Nanobody edits at the interface with ubiquitin-like protein 3

Target, ubiquitin-like protein 3: MSSHVPADMINLRLILVSGKTKEFLFSPNDSASDIAKHVYDNWPMDWEEEQVSSPNILRLIYQGRFLHGNVTLGALKLPFGKTTVMHLVARETLPEPNSQGQRNREKTGESNCCVIL

Starting nanobody (VHH): EVQLVESGGGVVQPGGSLRLSCAASGFTGDILLNYWYRQAAGIERELIASIAIGVPPRYVDSVKGRFTISRDNSENTMYLQMNSLRAEDTGLYYCASAILIEDDDRVHLGYYWGQGTLVTVSS

The two are predicted to dock like this:
């Protein structure tokens, strides 16, 4: 139990869908993807029943919104030395804005001219 | 609004099989966690199986090897296949789900129960 949050670190309390919680320390430079990977690699022993098969399906929810993987804690301007609460959920990949379009729209033979890039 | 509706209960002889369904409706979003509970007369409700995205199904020992939980995300429906039924499996079976509800660009996690479906294994 840490009663001391370093002045240059951000303390996150993560809440699982099961209701279990755990606190982790991160720097402002850590992105949502970095956090998911770190938690996956350091999965708490008392979360064994919630162990997921891959970090890629872990997502953070803050203030009612999913965090994009590239968003850093510093960009959210979270307070140092205080605890911020987020949900950590496992979610199957939803089509990302561009991945959905690959299966239908560009199949035609004349495509396309060239769209790429 | 959000509803979970169980079906598939009935009367069956020992050694028989039943397949329960739990259909979820009334939301936009994803079902993150599904449970089956059962309650026999005079006994507290017992969690018997669960399934979640990215996590293997889990079962209590008394049903392991006989019951199989599964889900069909395209229809927001969860199933419990019950084989080799025994008299002690008699009871009211409930589904429960943790559902991530999407409303525009916001999300909300809710927990919901079904009404139950009765399973009777007659000796």
């Amino acid at each position: 139990m840490s009663s001391h949050v370093p002045a240059d670190m951000i303390n996150l309390r993560l809440i699982l869908v099961s209701g279990k919680t755990k606190e982790f320390l991160f720097s402002p430079n850590d992105s949502a993807s970095d956090i998911a990977k770190h938690v996956y690699d350091n999965w708490p022993m008392d979360w064994e029943e919630e162990q997921v098969s891959s970090p890629n399906i872990l997502r953070l929810i803050y203030q009612g919104r999913f965090l994009h993987g590239n968003v850093t804690l510093g960009a959210l301007k979270l307070p140092f030395g205080k605890t911020t609460v987020m949900h950590l959920v496992a979610r199957e990949t939803l089509p990302e804005p561009n991945s959905q379009g690959q299966r239908n729209r560009e199949k035609t033979g004349e495509s396309n001219c060239c769209v790429i890039l | 609004e959000v509803q979970l509706v169980e079906s598939g209960g009935g009367v069956v002889q020992p050694g028989g099989s039943l397949r329960l369904s739990c259909a979820a409706s009334g939301f936009t979003g994803d079902i993150l966690l599904n449970y089956w509970y059962r309650q026999a007369a005079g006994i507290e409700r017992e969690l018997i199986a669960s399934i979640a995205i990215g996590v293997p199904p889990r079962y209590v020992d008394s049903v392991k090897g006989r019951f199989t939980i599964s889900r069909d995300n395209s229809e927001n429906t969860m199933y419990l296949q019950m084989n080799s039924l025994r008299a002690e499996d008699t009871g009211l079976y409930y589904c429960a789900s943790a559902i991530l509800i999407e409303d525009d660009d916001r999300v909300h996690l809710g927990y919901y129960w079904g009404q139950g479906t009765l399973v009777t294994v007659s000796s």

The site combined a hydrophobic patch (target V17, I61, F66 and V89) with H87, the basic R65 and R91, and an acidic helical stretch, E48 to E50. Numbering is sequential along each chain rather than by an antibody scheme, and residues below belong to the binder unless marked as the target's. All structures and binding outcomes were computed, and none was measured. Each design was built from and compared with the incumbent, the best sequence up to that point.

1. D30E/I53T had a positive predicted effect and became the incumbent. In CDR1, E30 kept the salt bridge to target R91 with a longer side chain. In CDR2, I53 had only grazed target I57, A90 and E92, whereas the smaller, more polar T53 rested against target A90. The binder also shifted on the target, and neither edit could be credited alone.

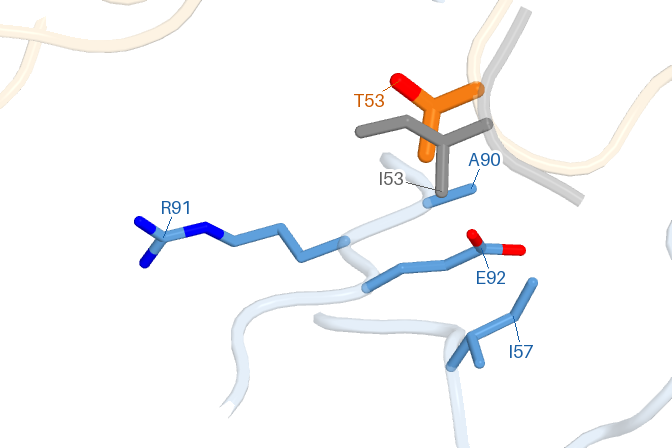
I53T near target I57, A90, R91 and E92, with the old side chain gray, the new one orange and target residues blue. Each close-up shows one of several predicted models, with close polar atoms joined by dashes; the text counts only contacts that most of the models share.

2. L32F/V55A was expected to hurt greatly and was dropped. F32 kept the leucine's contacts with target V17 and V89 and added target R91. A55 lost the valine's packing against target E50 and only brushed target Q51. Crowding by the ring or the lost CDR2 contact may have been responsible.

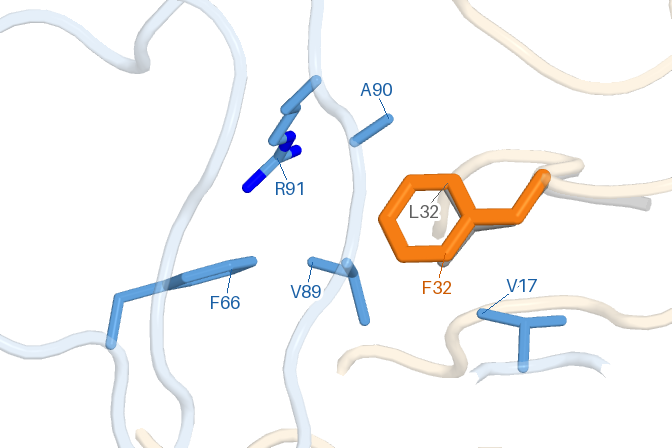
L32F among target V17, F66, V89, A90 and R91.

3. For T53I/V55W, the predicted effect was strongly negative. T53 and V55 had lain against target A90 and E50, respectively, but the variant could not be placed reliably. Since the starting nanobody had accommodated I53, the bulky tryptophan was the likelier cause, though it was not tested alone.

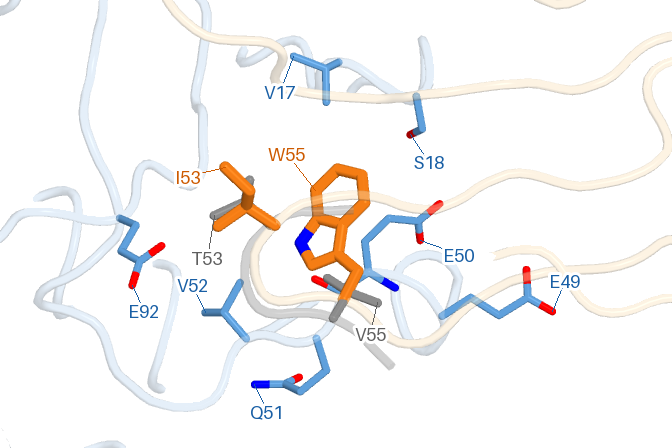
V55W and T53I with target E49 to V52 and E92.

4. L33Q/R58Q was expected to hurt, and the incumbent stood. L33 had packed against target V17 and S18, while Q33 hardly reached the valine. Q58 still lay against target E49, but its hydrogen bond went to the backbone of target E49 instead of E48, and G54 gained a backbone bond to target S53. Removing a positive charge beside the acidic stretch plausibly cost more than this bond returned.

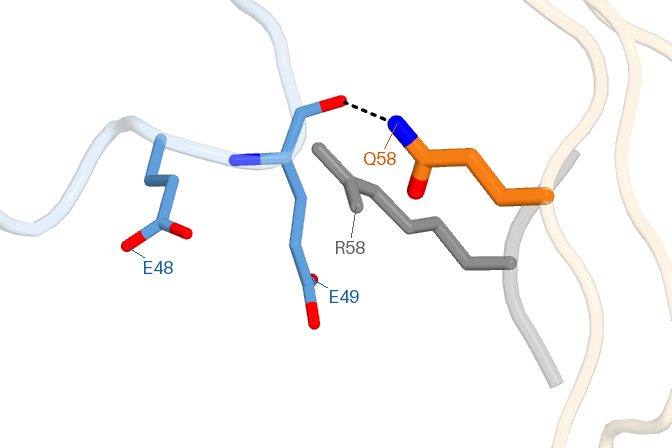
R58Q beside target E48 and E49.

5. G54N/V107T had a large negative predicted effect and yielded no dependable binding geometry. G54 had sat at the fringe of target Q51 to S53 and I57. In CDR3, V107 had packed against target I61 and F66 and formed a backbone hydrogen bond with target G64. Threonine would bring a hydroxyl to that hydrophobic surface, while asparagine might not fit where glycine did.

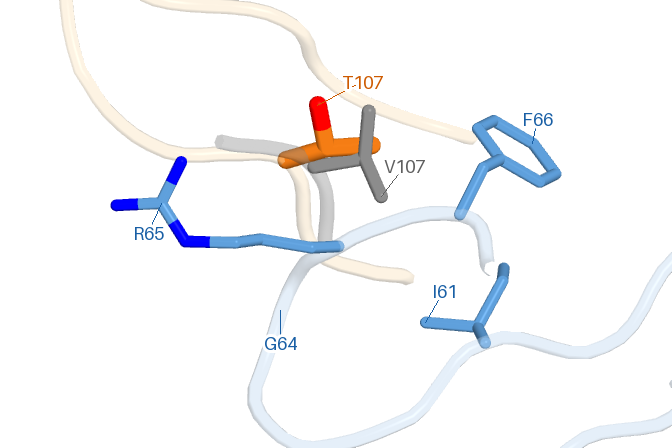
V107T, overlaid on the earlier design's pose, with target I61, G64, R65 and F66.

6. E30Y/G54E was expected to hurt severely, and the position of the binder was again uncertain. Tyrosine could not replace the salt bridge from E30 to target R91, and glutamate added bulk and negative charge where G54 had skimmed the target. Either change could have disrupted the interface.

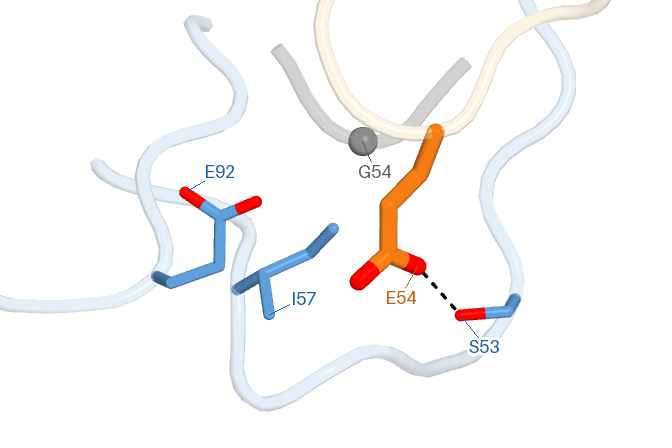
G54E near target S53, I57 and E92.

7. The predicted effect of L100M/R106Q was negative. M100 retained the contact with target F66 and reached target R91, while V107 gained packing against target G64. Q106 removed a positive charge near target R65 but also lost the arginine's hydrogen bond to the backbone of target Q63. That loss, or the greater flexibility of methionine, may have outweighed the gains.

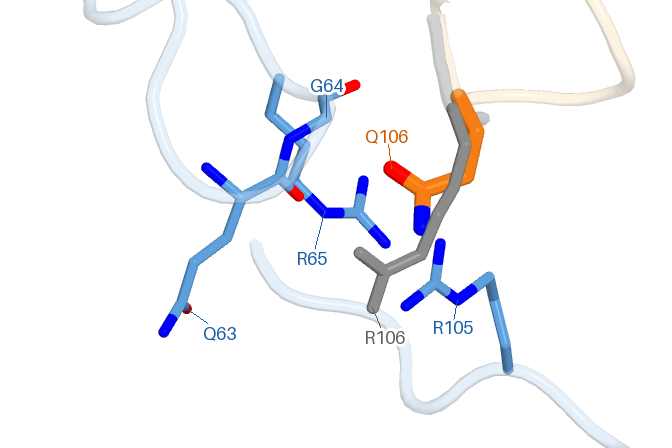
R106Q with target Q63, G64 and R65, the old binder overlaid on the new pose.

8. D103Y/L109I was expected to help, and both edits were carried forward. Position 109 traded packing against target V17 for target H87, and V107 added a contact with target G64. Neither residue at 103 touched the target consistently. The β-branched isoleucine may have seated CDR3 better, although an indirect contribution from Y103 remained possible.

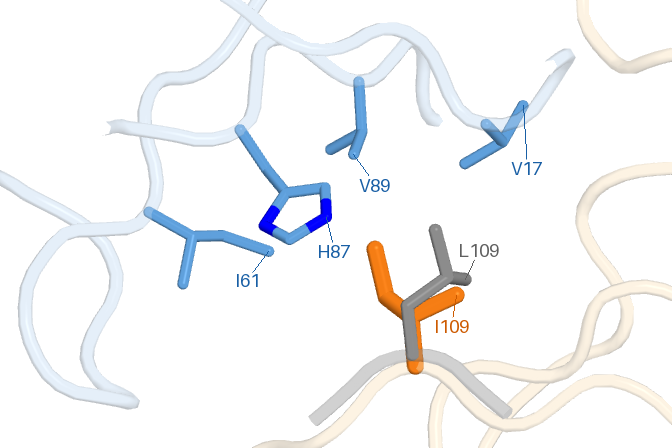
L109I with target V17, I61, H87 and V89, the old binder overlaid on the new pose.

9. With A98W/V107Y, the predicted effect was strongly negative, and no reliable arrangement of the complex emerged. A98 had been marginally in contact with target V17, while V107 had fitted against target I61, G64 and F66. Two large aromatic side chains probably exceeded the space beneath CDR3.

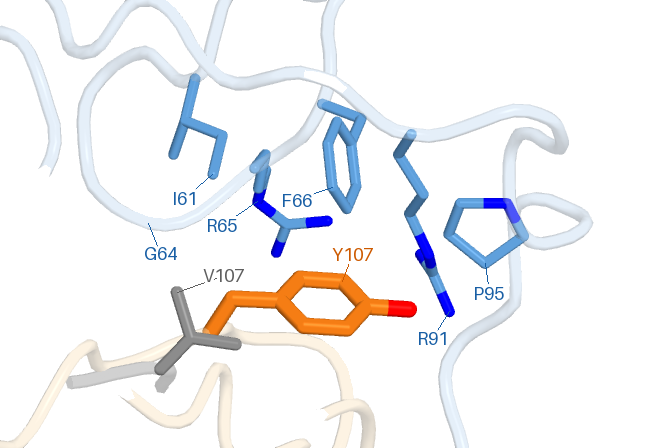
V107Y among target I61, G64, R65, F66 and R91.

10. E102R/Y112P was expected to hurt and was discarded. E102 by then made only slight contact with target R91, and R102 placed a like charge beside it. Position 112 had no persistent contact before or after, but neighbouring Y111 lost its packing against target V17. Charge repulsion and a backbone distorted by proline were both plausible causes.

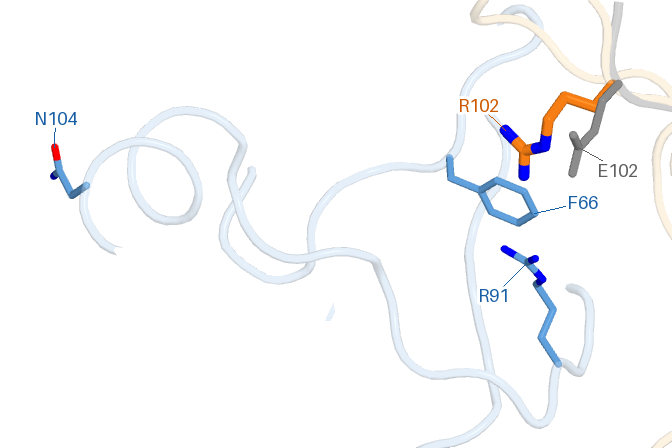
E102R near target F66, R91 and N104.

11. Y103N/Y111F had a negative predicted effect. Y111 had packed against target V17 and hydrogen-bonded to its backbone. F111, lacking the hydroxyl, lay against target C114 instead. Position 103 still made no lasting contact, so the visible change was at 111, although the pair did not isolate it.

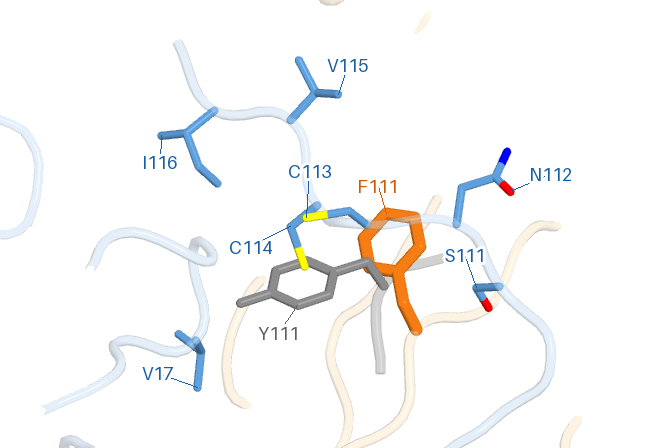
Y111F with target V17 and S111 to I116.

12. L33A/D104G was expected to help and became the incumbent. A33 gave up the leucine's packing against target V17 and S18, keeping only a glancing contact with the valine. Position 104 had no steady partner in either form. The contacts did not explain the gain.

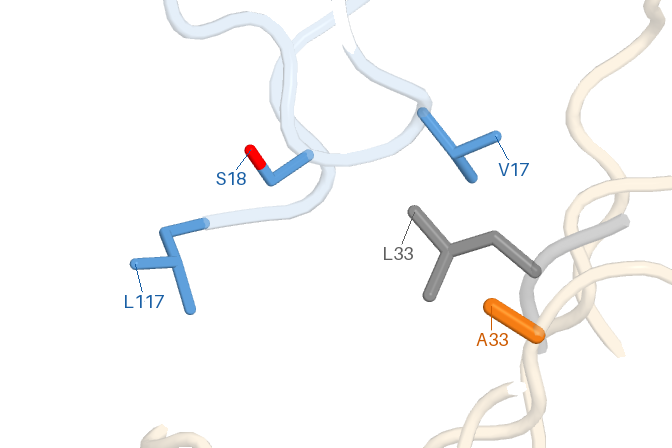
L33A near target V17, S18 and L117.

13. For A98Y/Y111T, the predicted effect was large and negative. Y98 packed against target V17, which alanine had scarcely reached, but T111 lost the hydrogen bond to that residue's backbone and made no stable contact. The binder shifted, with E30 gaining packing against target R91. A ring at 98 apparently could not stand in for the one at 111.

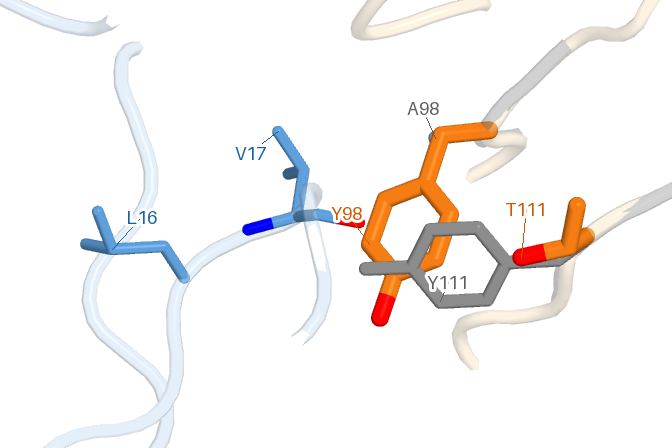
Y111T and A98Y with target L16 and V17, the old binder overlaid on the new pose.

14. I109Q/Y111I was expected to hurt greatly. Q109 kept the packing against target H87 and added a hydrogen bond to it, whereas I111 lost the bond to target V17 and met target I116. The binder moved, and E30 and L100 replaced T53 in packing against target R91. As in design 13, loss of the ring at 111 accompanied a shift that new contacts did not seem to repay.

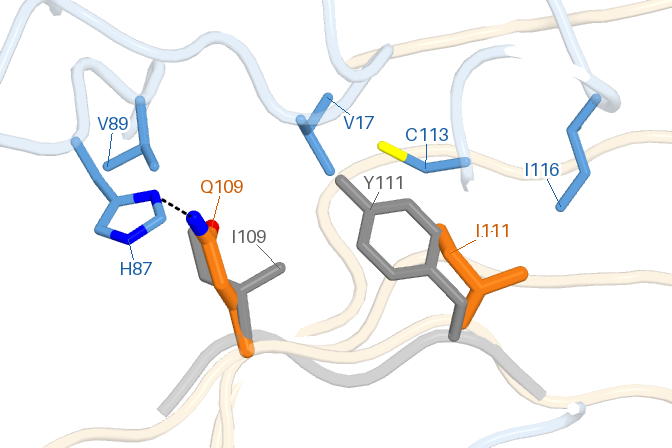
Y111I and I109Q with target V17, H87, V89 and I116, the old binder overlaid on the new pose.

15. L32I/R58N had a negative predicted effect. I32 preserved the contact with target V17. The shorter, neutral N58 kept a hydrogen bond to the backbone of target E49 but lost its packing there and the bond to target E48. E30 also came near the like charge of target E92. Together with design 4, this suggested that arginine's reach and charge suited the acidic stretch.

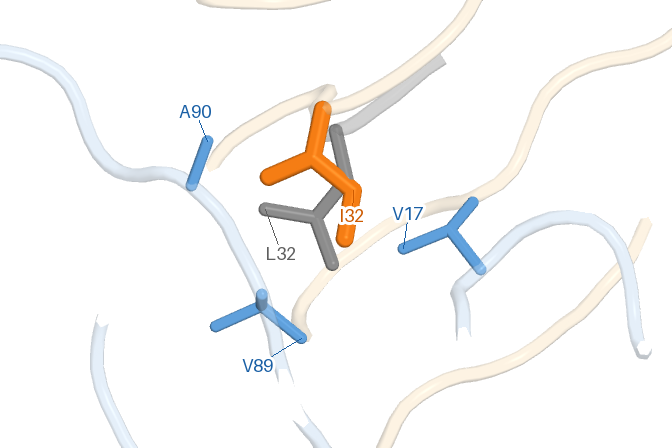
L32I beside target V17, V89 and A90.

16. E30A/Y111W was expected to hurt severely. A30 lost the salt bridge to target R91, while W111 maintained the hydrogen bond to the backbone of target V17. The missing charge pair was the simpler explanation, although the larger ring may have contributed.

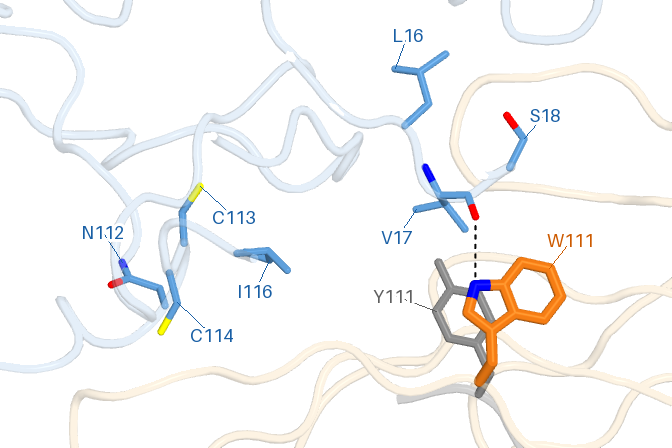
Y111W with target L16 to S18, N112 to C114 and I116.

17. The predicted effect of N34M/Y111H was roughly neutral, and the incumbent was retained. Position 34 had no consistent contact in either form. H111 lost the hydrogen bond to target V17 and only brushed that residue. Unless M34 compensated indirectly, the bond was dispensable when a polar aromatic ring remained.

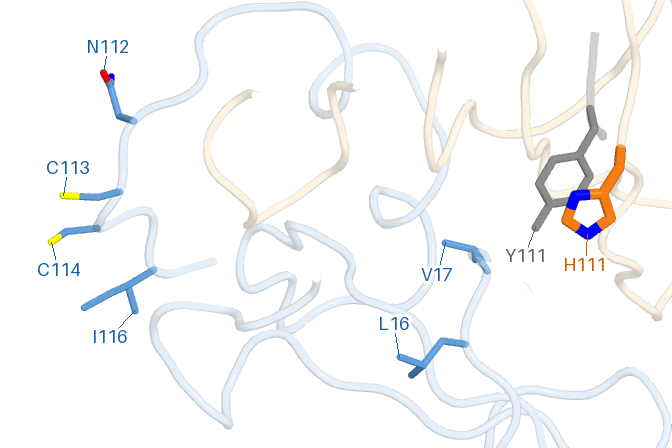
Y111H with target L16, V17, N112 to C114 and I116.

Design 12 was the best overall. It carried D30E/L33A/I53T/D103Y/D104G/L109I, its interface was modelled with confidence, and the combined predicted effect relative to the start was strongly positive.

Final nanobody: EVQLVESGGGVVQPGGSLRLSCAASGFTGEILANYWYRQAAGIERELIASIATGVPPRYVDSVKGRFTISRDNSENTMYLQMNSLRAEDTGLYYCASAILIEYGDRVHIGYYWGQGTLVTVSS

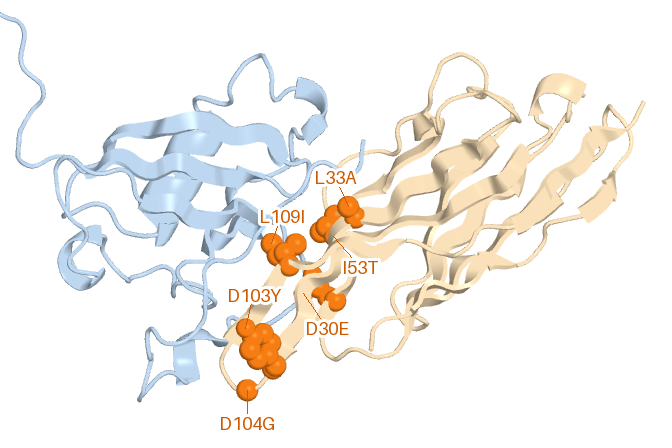
The final complex, with the target pale blue, the binder pale orange and side chains that differ from the start as orange spheres.

Because edits came in pairs, the preferences of single positions remained inferences. At the hydrophobic patch and its edge, the predictions favored medium-sized aliphatic side chains: L32 on target V17, L100 on target F66, I109 on target H87, and V107 on target I61 and F66, with its backbone bonded to target G64. Around these they favored complementary charges, with E30 facing target R91, D105 facing target R65, and R58 reaching the backbone of target E48 and E49. Compact CDR2 residues (T53, G54 and V55) and a polar aromatic at 111 near target V17, tyrosine or perhaps histidine, completed the interface.

The predictions disfavored designs that removed the acid at 30 or the arginine at 58, set a positive charge beside target R91, replaced G54 or V107, put bulky aromatics at 32, 55 or 98, or removed the ring at 111. Additional contacts alone were a poor guide to predicted improvement.